Editing a nanobody against a barstar domain protein

The target was a barstar (barnase inhibitor) domain-containing protein from Flavobacteriaceae, or possibly one domain of it: MKDKPISKNSKRKIFINGNICHNREDFWNAYTKEIDPESAKHFGKNLDAFNDAISAAGPGYPGECTIEITGTENLNKIFGTENFQYIIELLTKADFVDLITQEN

The starting binder was a nanobody: QVQLQESGGGLVQPGGSLRLSCAASGFTFSLSYMNWVRQAPGEGREWVSSIGFSGAYKYYADSVKGRFTIARDNVKNTLYLLMDSLKSDDTAVYYCARQLVYRKGGVEDFDSWGQGTQVTVSS

Predicted starting complex, target first:
């Protein structure tokens, strides 16, 4: 049996309020505010960069975390369904991320 | 007041087909991953299939891969499961469920569930 390491306060919580985003850059800026500044420094703030960060631990890698995203209805309008679904898919497939979404 | 209502279950012979439907209301259907889960008598709940927002991403348990097809209609707010080549092992109550929490741990984190529809595969 393989237990997870002791997790007492081990997963950082990243909170992104999509309700106050007006464009894609607002979302990326909200994300980068929540991660290690050195990791954020070279993050390209686009979908390809996010894929590298999540799938390959590139710049923008958040570490083990819980990400809560609210305002998903607004974010879906901002990104369009195809792109927003891609963001969610990257996060749901990442073993080191727990994801919580709220439509408002 | 999230509501999910399954239908389309019934009695079918081995090798037969059924199409399950799940009518959804009370939430923005197109912004939730949706799931089918089944529970055979005396057993725990078994995840069957998942589908992403637009239907571009579909996932299946190994036990149903190639035989079942998940689909959604975001205009009608309806989730579907097309079941082909049914076997006695597919006998179960089938539930649709909404997912807003995405973590490793199976079906326990699914947010909202329907009442279920019985599928019985019997010769």
């Amino acid at each position: 049996m393989k237990d997870k390491p002791i997790s007492k306060n081990s997963k950082r919580k990243i909170f992104i309020n999509g309700n106050i985003c007006h464009n894609r850059e607002d979302f990326w800026n909200a994300y980068t505010k929540e991660i290690d500044p050195e990791s954020a420094k070279h993050f390209g703030k686009n979908l390809d960069a996010f894929n590298d960060a999540i799938s390959a631990a590139g710049p923008g890698y958040p570490g083990e975390c819980t990400i809560e995203i609210t305002g998903t209805e607004n974010l879906n309008k901002i990104f369009g369904t195809e792109n927003f679904q891609y963001i969610i898919e990257l996060l749901t497939k990442a073993d080191f991320v727990d994801l919580i979404t709220q439509e408002n | 007041q999230v509501q999910l209502q399954e239908s389309g279950g019934g009695l079918v012979q081995p090798g037969g087909s059924l199409r399950l439907s799940c009518a959804a209301s009370g939430f923005t259907f197109s912004l939730s991953y949706m799931n089918w889960v089944r529970q055979a008598p005396g057993e725990g709940r078994e995840w069957v299939s998942s589908i992403g927002f637009s239907g571009a991403y579909k996932y299946y348990a190994d036990s149903v891969k190639g035989r079942f097809t998940i689909a959604r209609d975001n205009v009608k707010n309806t989730l579907y499961l097309l079941m082909d080549s049914l076997k006695s092992d597919d006998t179960a109550v089938y539930y649709c469920a909404r997912q807003l929490v995405y973590r490793k741990g199976g079906v326990e984190d699914f947010d909202s569930w329907g009442q279920g529809t019985q599928v019985t595969v019997s010769s």

Numbering is sequential along each chain and follows no antibody scheme. The site combined a helical face, including target E73, N76, Q85, I88, E89 and T92, with a strand from target V97 to T101 and nearby E103. The binder's CDR1 and CDR2 loops lay mainly against the helices, while CDR3 paired with the strand. All structures and binding outcomes here were computed, not measured. Each candidate carried edits to the binder and was compared with the baseline, the best design up to that point.

With V101W + R103K in CDR3, predicted binding was much weaker. V101 had rested against target I100, and R103 against target D98. The candidate could not be placed reliably, so crowding by tryptophan was only a guess, and neither edit could be singled out.

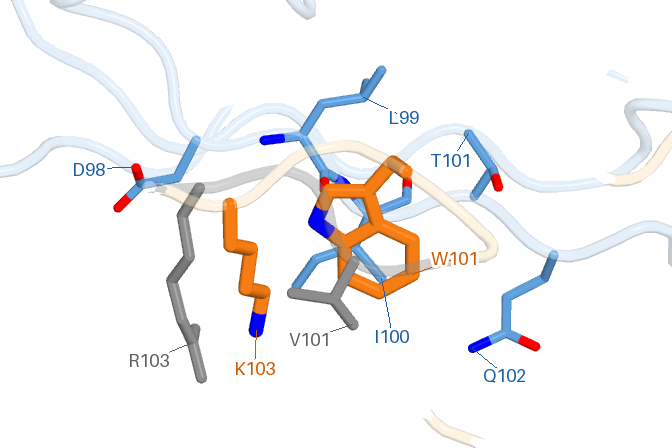
V101W + R103K is overlaid on the earlier pose near target D98 and I100, with old side chains gray, new ones orange and target residues blue. These views use one predicted model apiece and draw its polar contacts as dashes; some don't hold up in repeat predictions, and the text doesn't count them.

Y33W + Y102N, in CDR1 and CDR3, was expected to reduce affinity greatly. Y33 had touched target I88 and hydrogen bonded to target E89, while Y102 had lain against target T92 and L99. No dependable pose emerged to show whether enlarging one ring or removing the other mattered more.

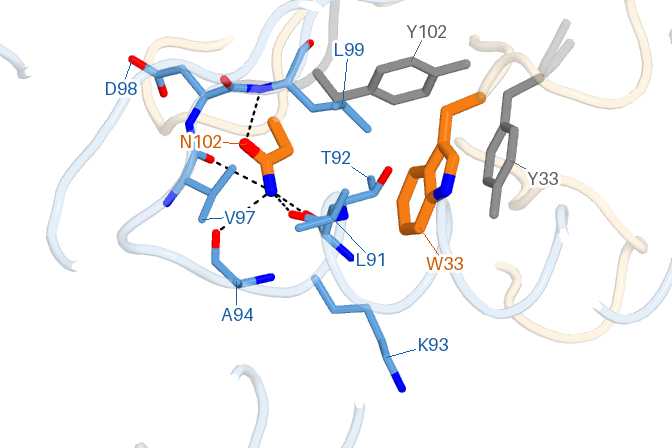
Y33W + Y102N is shown near target T92, K93 and L99.

The CDR1 pair T28Y + L31Y made predicted binding much weaker. T28 had hydrogen bonded to target E103, and L31 had nestled against target E73 and N76. The aromatic rings may have been too bulky, but the modelled complex was too uncertain to tell.

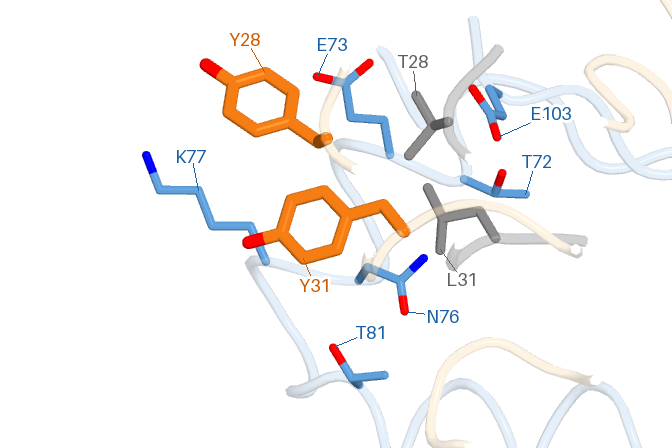
T28Y + L31Y appears beside target E73, N76 and E103.

T28H alone was expected to reduce affinity. Histidine kept the backbone hydrogen bond to target E103 and gained a hydrogen bond to target E73, but lost threonine's side-chain bond to E103. The new contacts apparently did not repay that loss.

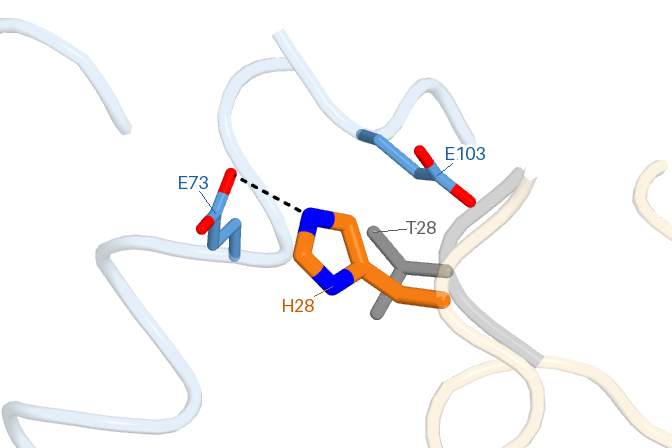
T28H is shown with target E73 and E103.

For G52S + L100T, in CDR2 and CDR3, predicted binding was stronger, and this candidate became the baseline. Glycine had only grazed target Q85, whereas serine, with its small hydroxyl side chain, hydrogen bonded to it. Binder position 100 kept its backbone bonds to target T101. The serine bond offered a possible explanation, but neither edit was tried alone.

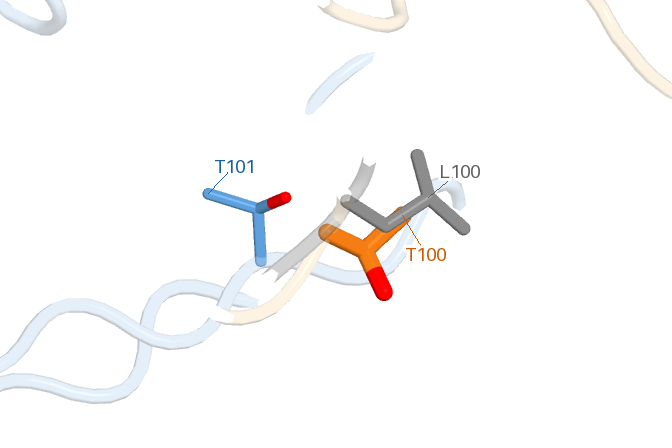
L100T is shown beside target T101.

V101T was expected to reduce affinity and was dropped. Valine had packed against target I100, while threonine only brushed target L99 and I100. Because these side chains have nearly the same shape, the result suggested that this spot preferred a methyl group to a hydroxyl.

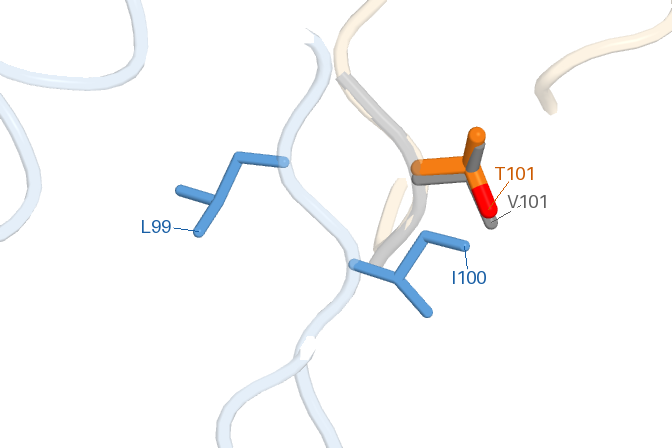
V101T appears with target L99 and I100.

G105I + F110L, both in CDR3, was expected to enhance affinity and was carried forward. G105 had made a backbone hydrogen bond with target K2, yet neither new residue held a steady target contact. The binder shifted: L31 left target E73 for T72 and F84, and the S30 backbone bonded to target Q85. Meanwhile Y33 lost target I88, and S52 lost its bond to target Q85. The benefit may have come from this reseating, without clear credit to either edit.

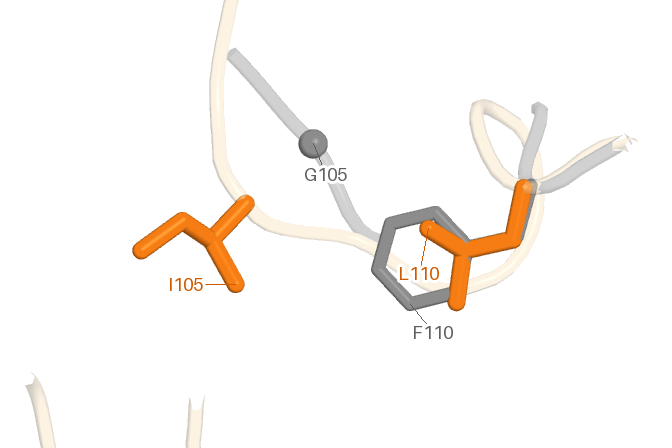
G105I + F110L is shown with the old binder laid onto the new pose and no target residue close enough to draw.

Predicted binding was much weaker with Y33M. In the shifted baseline, tyrosine had packed against and hydrogen bonded to target E89 and T92. Methionine, lacking both ring and hydroxyl, scarcely reached T92. A new bond from binder Y57 to target K93 apparently could not compensate.

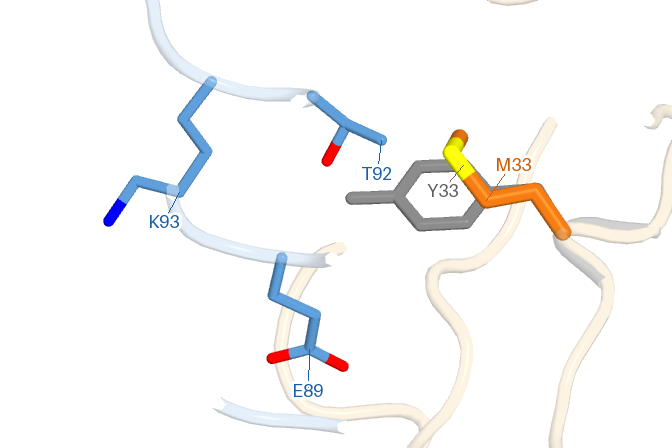
Y33M is shown near target E89, T92 and K93.

Y57R + T100L, a CDR2 edit paired with a CDR3 reversion, was expected to reduce affinity sharply. Tyrosine had leaned on target E89 and K93. Arginine retained the K93 contact, formed a salt bridge with E89 and hydrogen bonded to target T92, while L100 preserved backbone pairing with target T101. However, the pose moved, costing L31 its packing against target T72 and Y33 its packing against target E89. An added salt bridge thus did not ensure a better overall prediction.

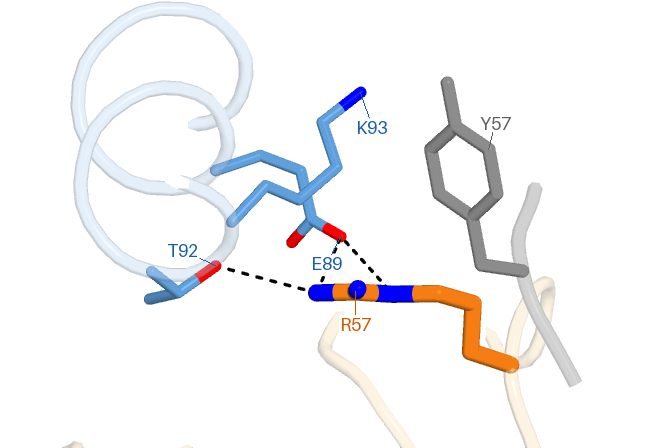
Y57R appears with target E89, T92 and K93.

F27K in CDR1 gave much weaker predicted binding. Phenylalanine had only skimmed target E103, and lysine hardly met target E73. Binder R98 gained a salt bridge to target E103, while T28 gained packing but lost its backbone bond to that residue. These contacts did not readily explain so large an effect; phenylalanine may have supported the loop's shape.

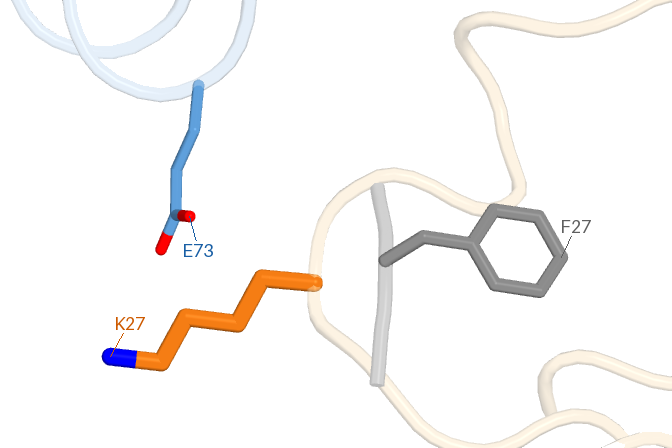
F27K is shown near target E73, with the old binder laid onto the new pose.

L31T was expected to reduce affinity substantially. Leucine had spanned target T72, N76 and F84, but the shorter, more polar threonine reached only N76. The binder moved, gaining some contacts elsewhere but losing those from S30 to target Q85 and from Y33 to target T92. Leucine's nonpolar reach probably helped seat CDR1 on the helices.

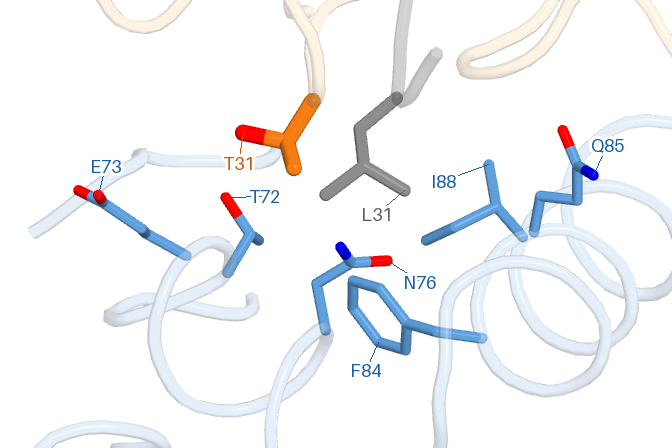
L31T appears among target T72, N76, F84 and I88.

With F53P in CDR2, predicted binding was stronger, and proline entered the baseline. Phenylalanine had covered target Q85, I88, E89 and T92. Proline touched only Q85 and E89 but added a backbone hydrogen bond to Q85. Binder L31 now reached target I88, and S52 took over the packing and hydrogen bonding to target E89 from Y33. A compact, rigid residue may have let its neighbours fit more closely.

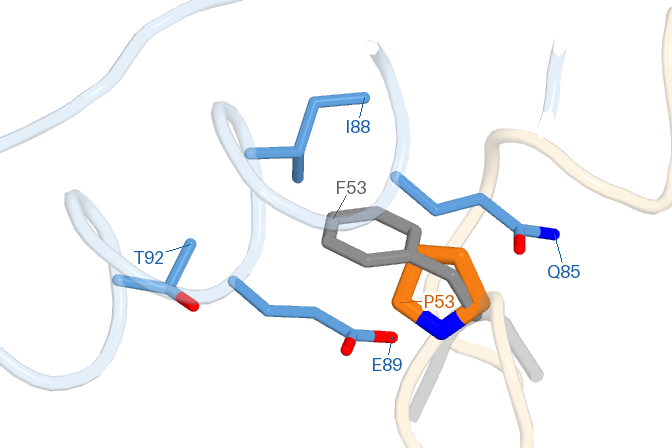
F53P is shown with target Q85, I88, E89 and T92.

P53F + Y57R led to weaker predicted binding. Phenylalanine recovered its broad contacts, arginine again formed a salt bridge with target E89, and Y33 regained its bond there. However, L31 lost target I88 and S52 lost target E89. This fitted the idea that proline helped its neighbours, although arginine could also have contributed to the decline.

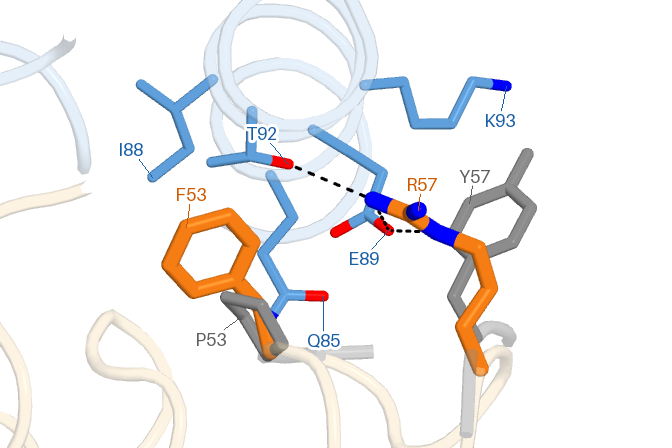
P53F + Y57R appears beside target Q85, E89, T92 and K93.

S54Q in CDR2 was expected to reduce affinity greatly. Serine had touched target Q85 and bonded to target E89 through both backbone and side chain. The glutamine candidate had no trustworthy placement; its longer side chain perhaps could not fit so close to the helix.

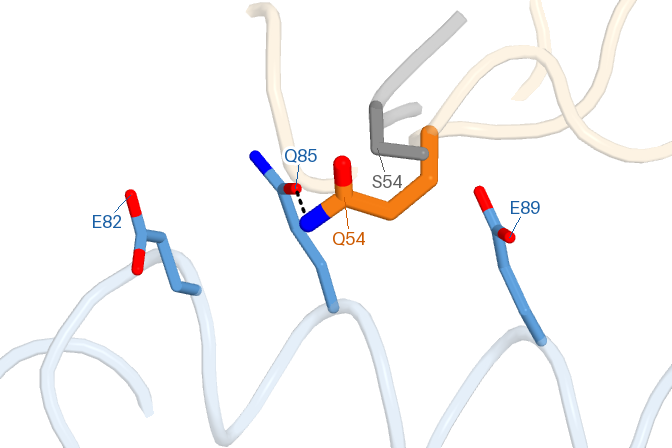
S54Q is shown near target E82, Q85 and E89.

For P53K + Y57H, predicted binding was far weaker. The edits removed the proline against target Q85 and E89 and the tyrosine against target E89 and K93. The new arrangement was too uncertain to interpret, and either edit could have been responsible.

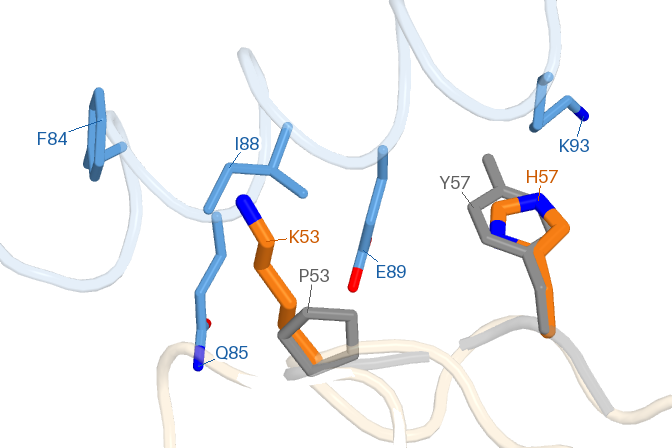
P53K + Y57H is overlaid on the earlier pose beside target Q85, E89 and K93.

S52K also gave much weaker predicted binding. Lysine still touched target E89, but lost serine's hydrogen bond and formed no salt bridge despite its complementary charge. Binder S54 lost its packing against target Q85, and Y57 came away from target E89 and K93, suggesting that the long side chain disturbed the loop's fit.

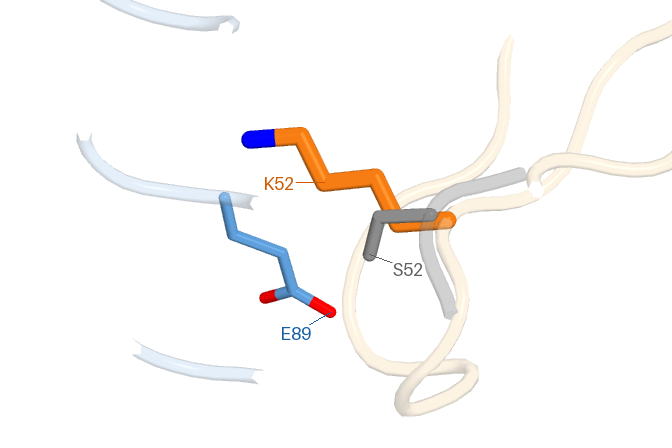
S52K is shown with target E89.

Y102E was expected to reduce affinity severely. Tyrosine had packed against target T92 and L99 and paired with the L99 backbone, whereas glutamate touched only target T101. Binder T100 also lost its backbone bond to target T101, and R103 lost target D98. A charged group probably suited this largely nonpolar patch poorly, loosening CDR3 from the strand.

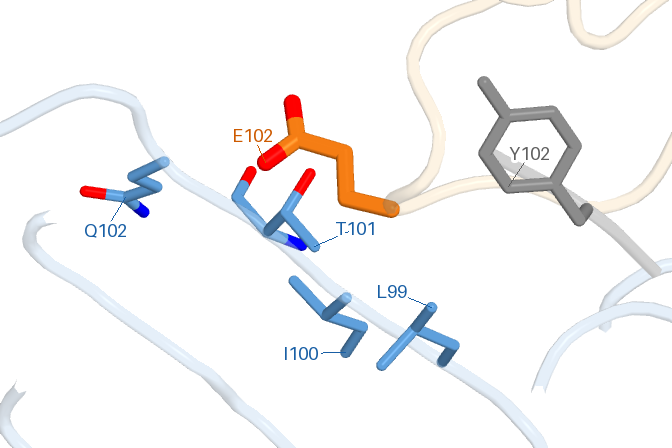
Y102E appears near target L99, I100 and T101, with the old binder laid onto the new pose.

The best design overall carried G52S + F53P + L100T + G105I + F110L, with a confidently modelled interface and much stronger predicted binding than the start: QVQLQESGGGLVQPGGSLRLSCAASGFTFSLSYMNWVRQAPGEGREWVSSISPSGAYKYYADSVKGRFTIARDNVKNTLYLLMDSLKSDDTAVYYCARQTVYRKIGVEDLDSWGQGTQVTVSS

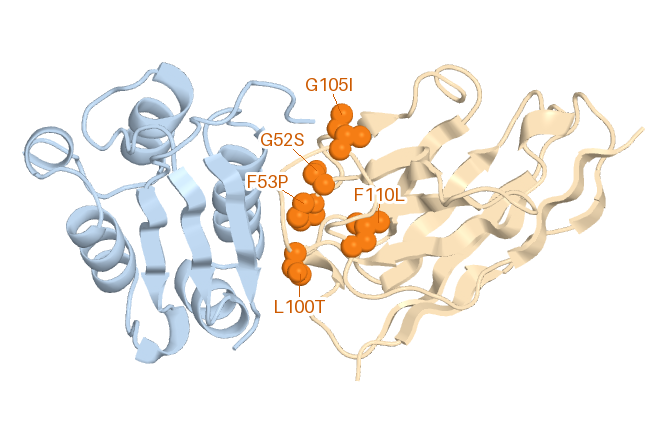
The final complex is shown with the target pale blue, the binder pale orange and the side chains that differ from the start as orange spheres.

On the helical face, the predictions favored a nonpolar leucine at binder position 31, reaching target T72, N76, F84 and I88, and a tyrosine at 33 against target T92. They favored a compact CDR2, with S52, P53 and S54 supplying close packing and hydrogen bonds around target Q85 and E89, and Y57 lying over target E89 and K93.

Along the strand, they favored backbone pairing from binder T100 and Y102 to target T101 and L99, supported by a small nonpolar V101 and the ring of Y102. At the edges, binder T28 bonded to target E103, while binder W47 and I105 met target M1 in the final model; I105 was favored in company with L110. The predictions argued against long side chains at binder positions 52 and 54, polar or charged replacements at 27, 31, 101 and 102, and gaining a salt bridge at the expense of the surrounding fit.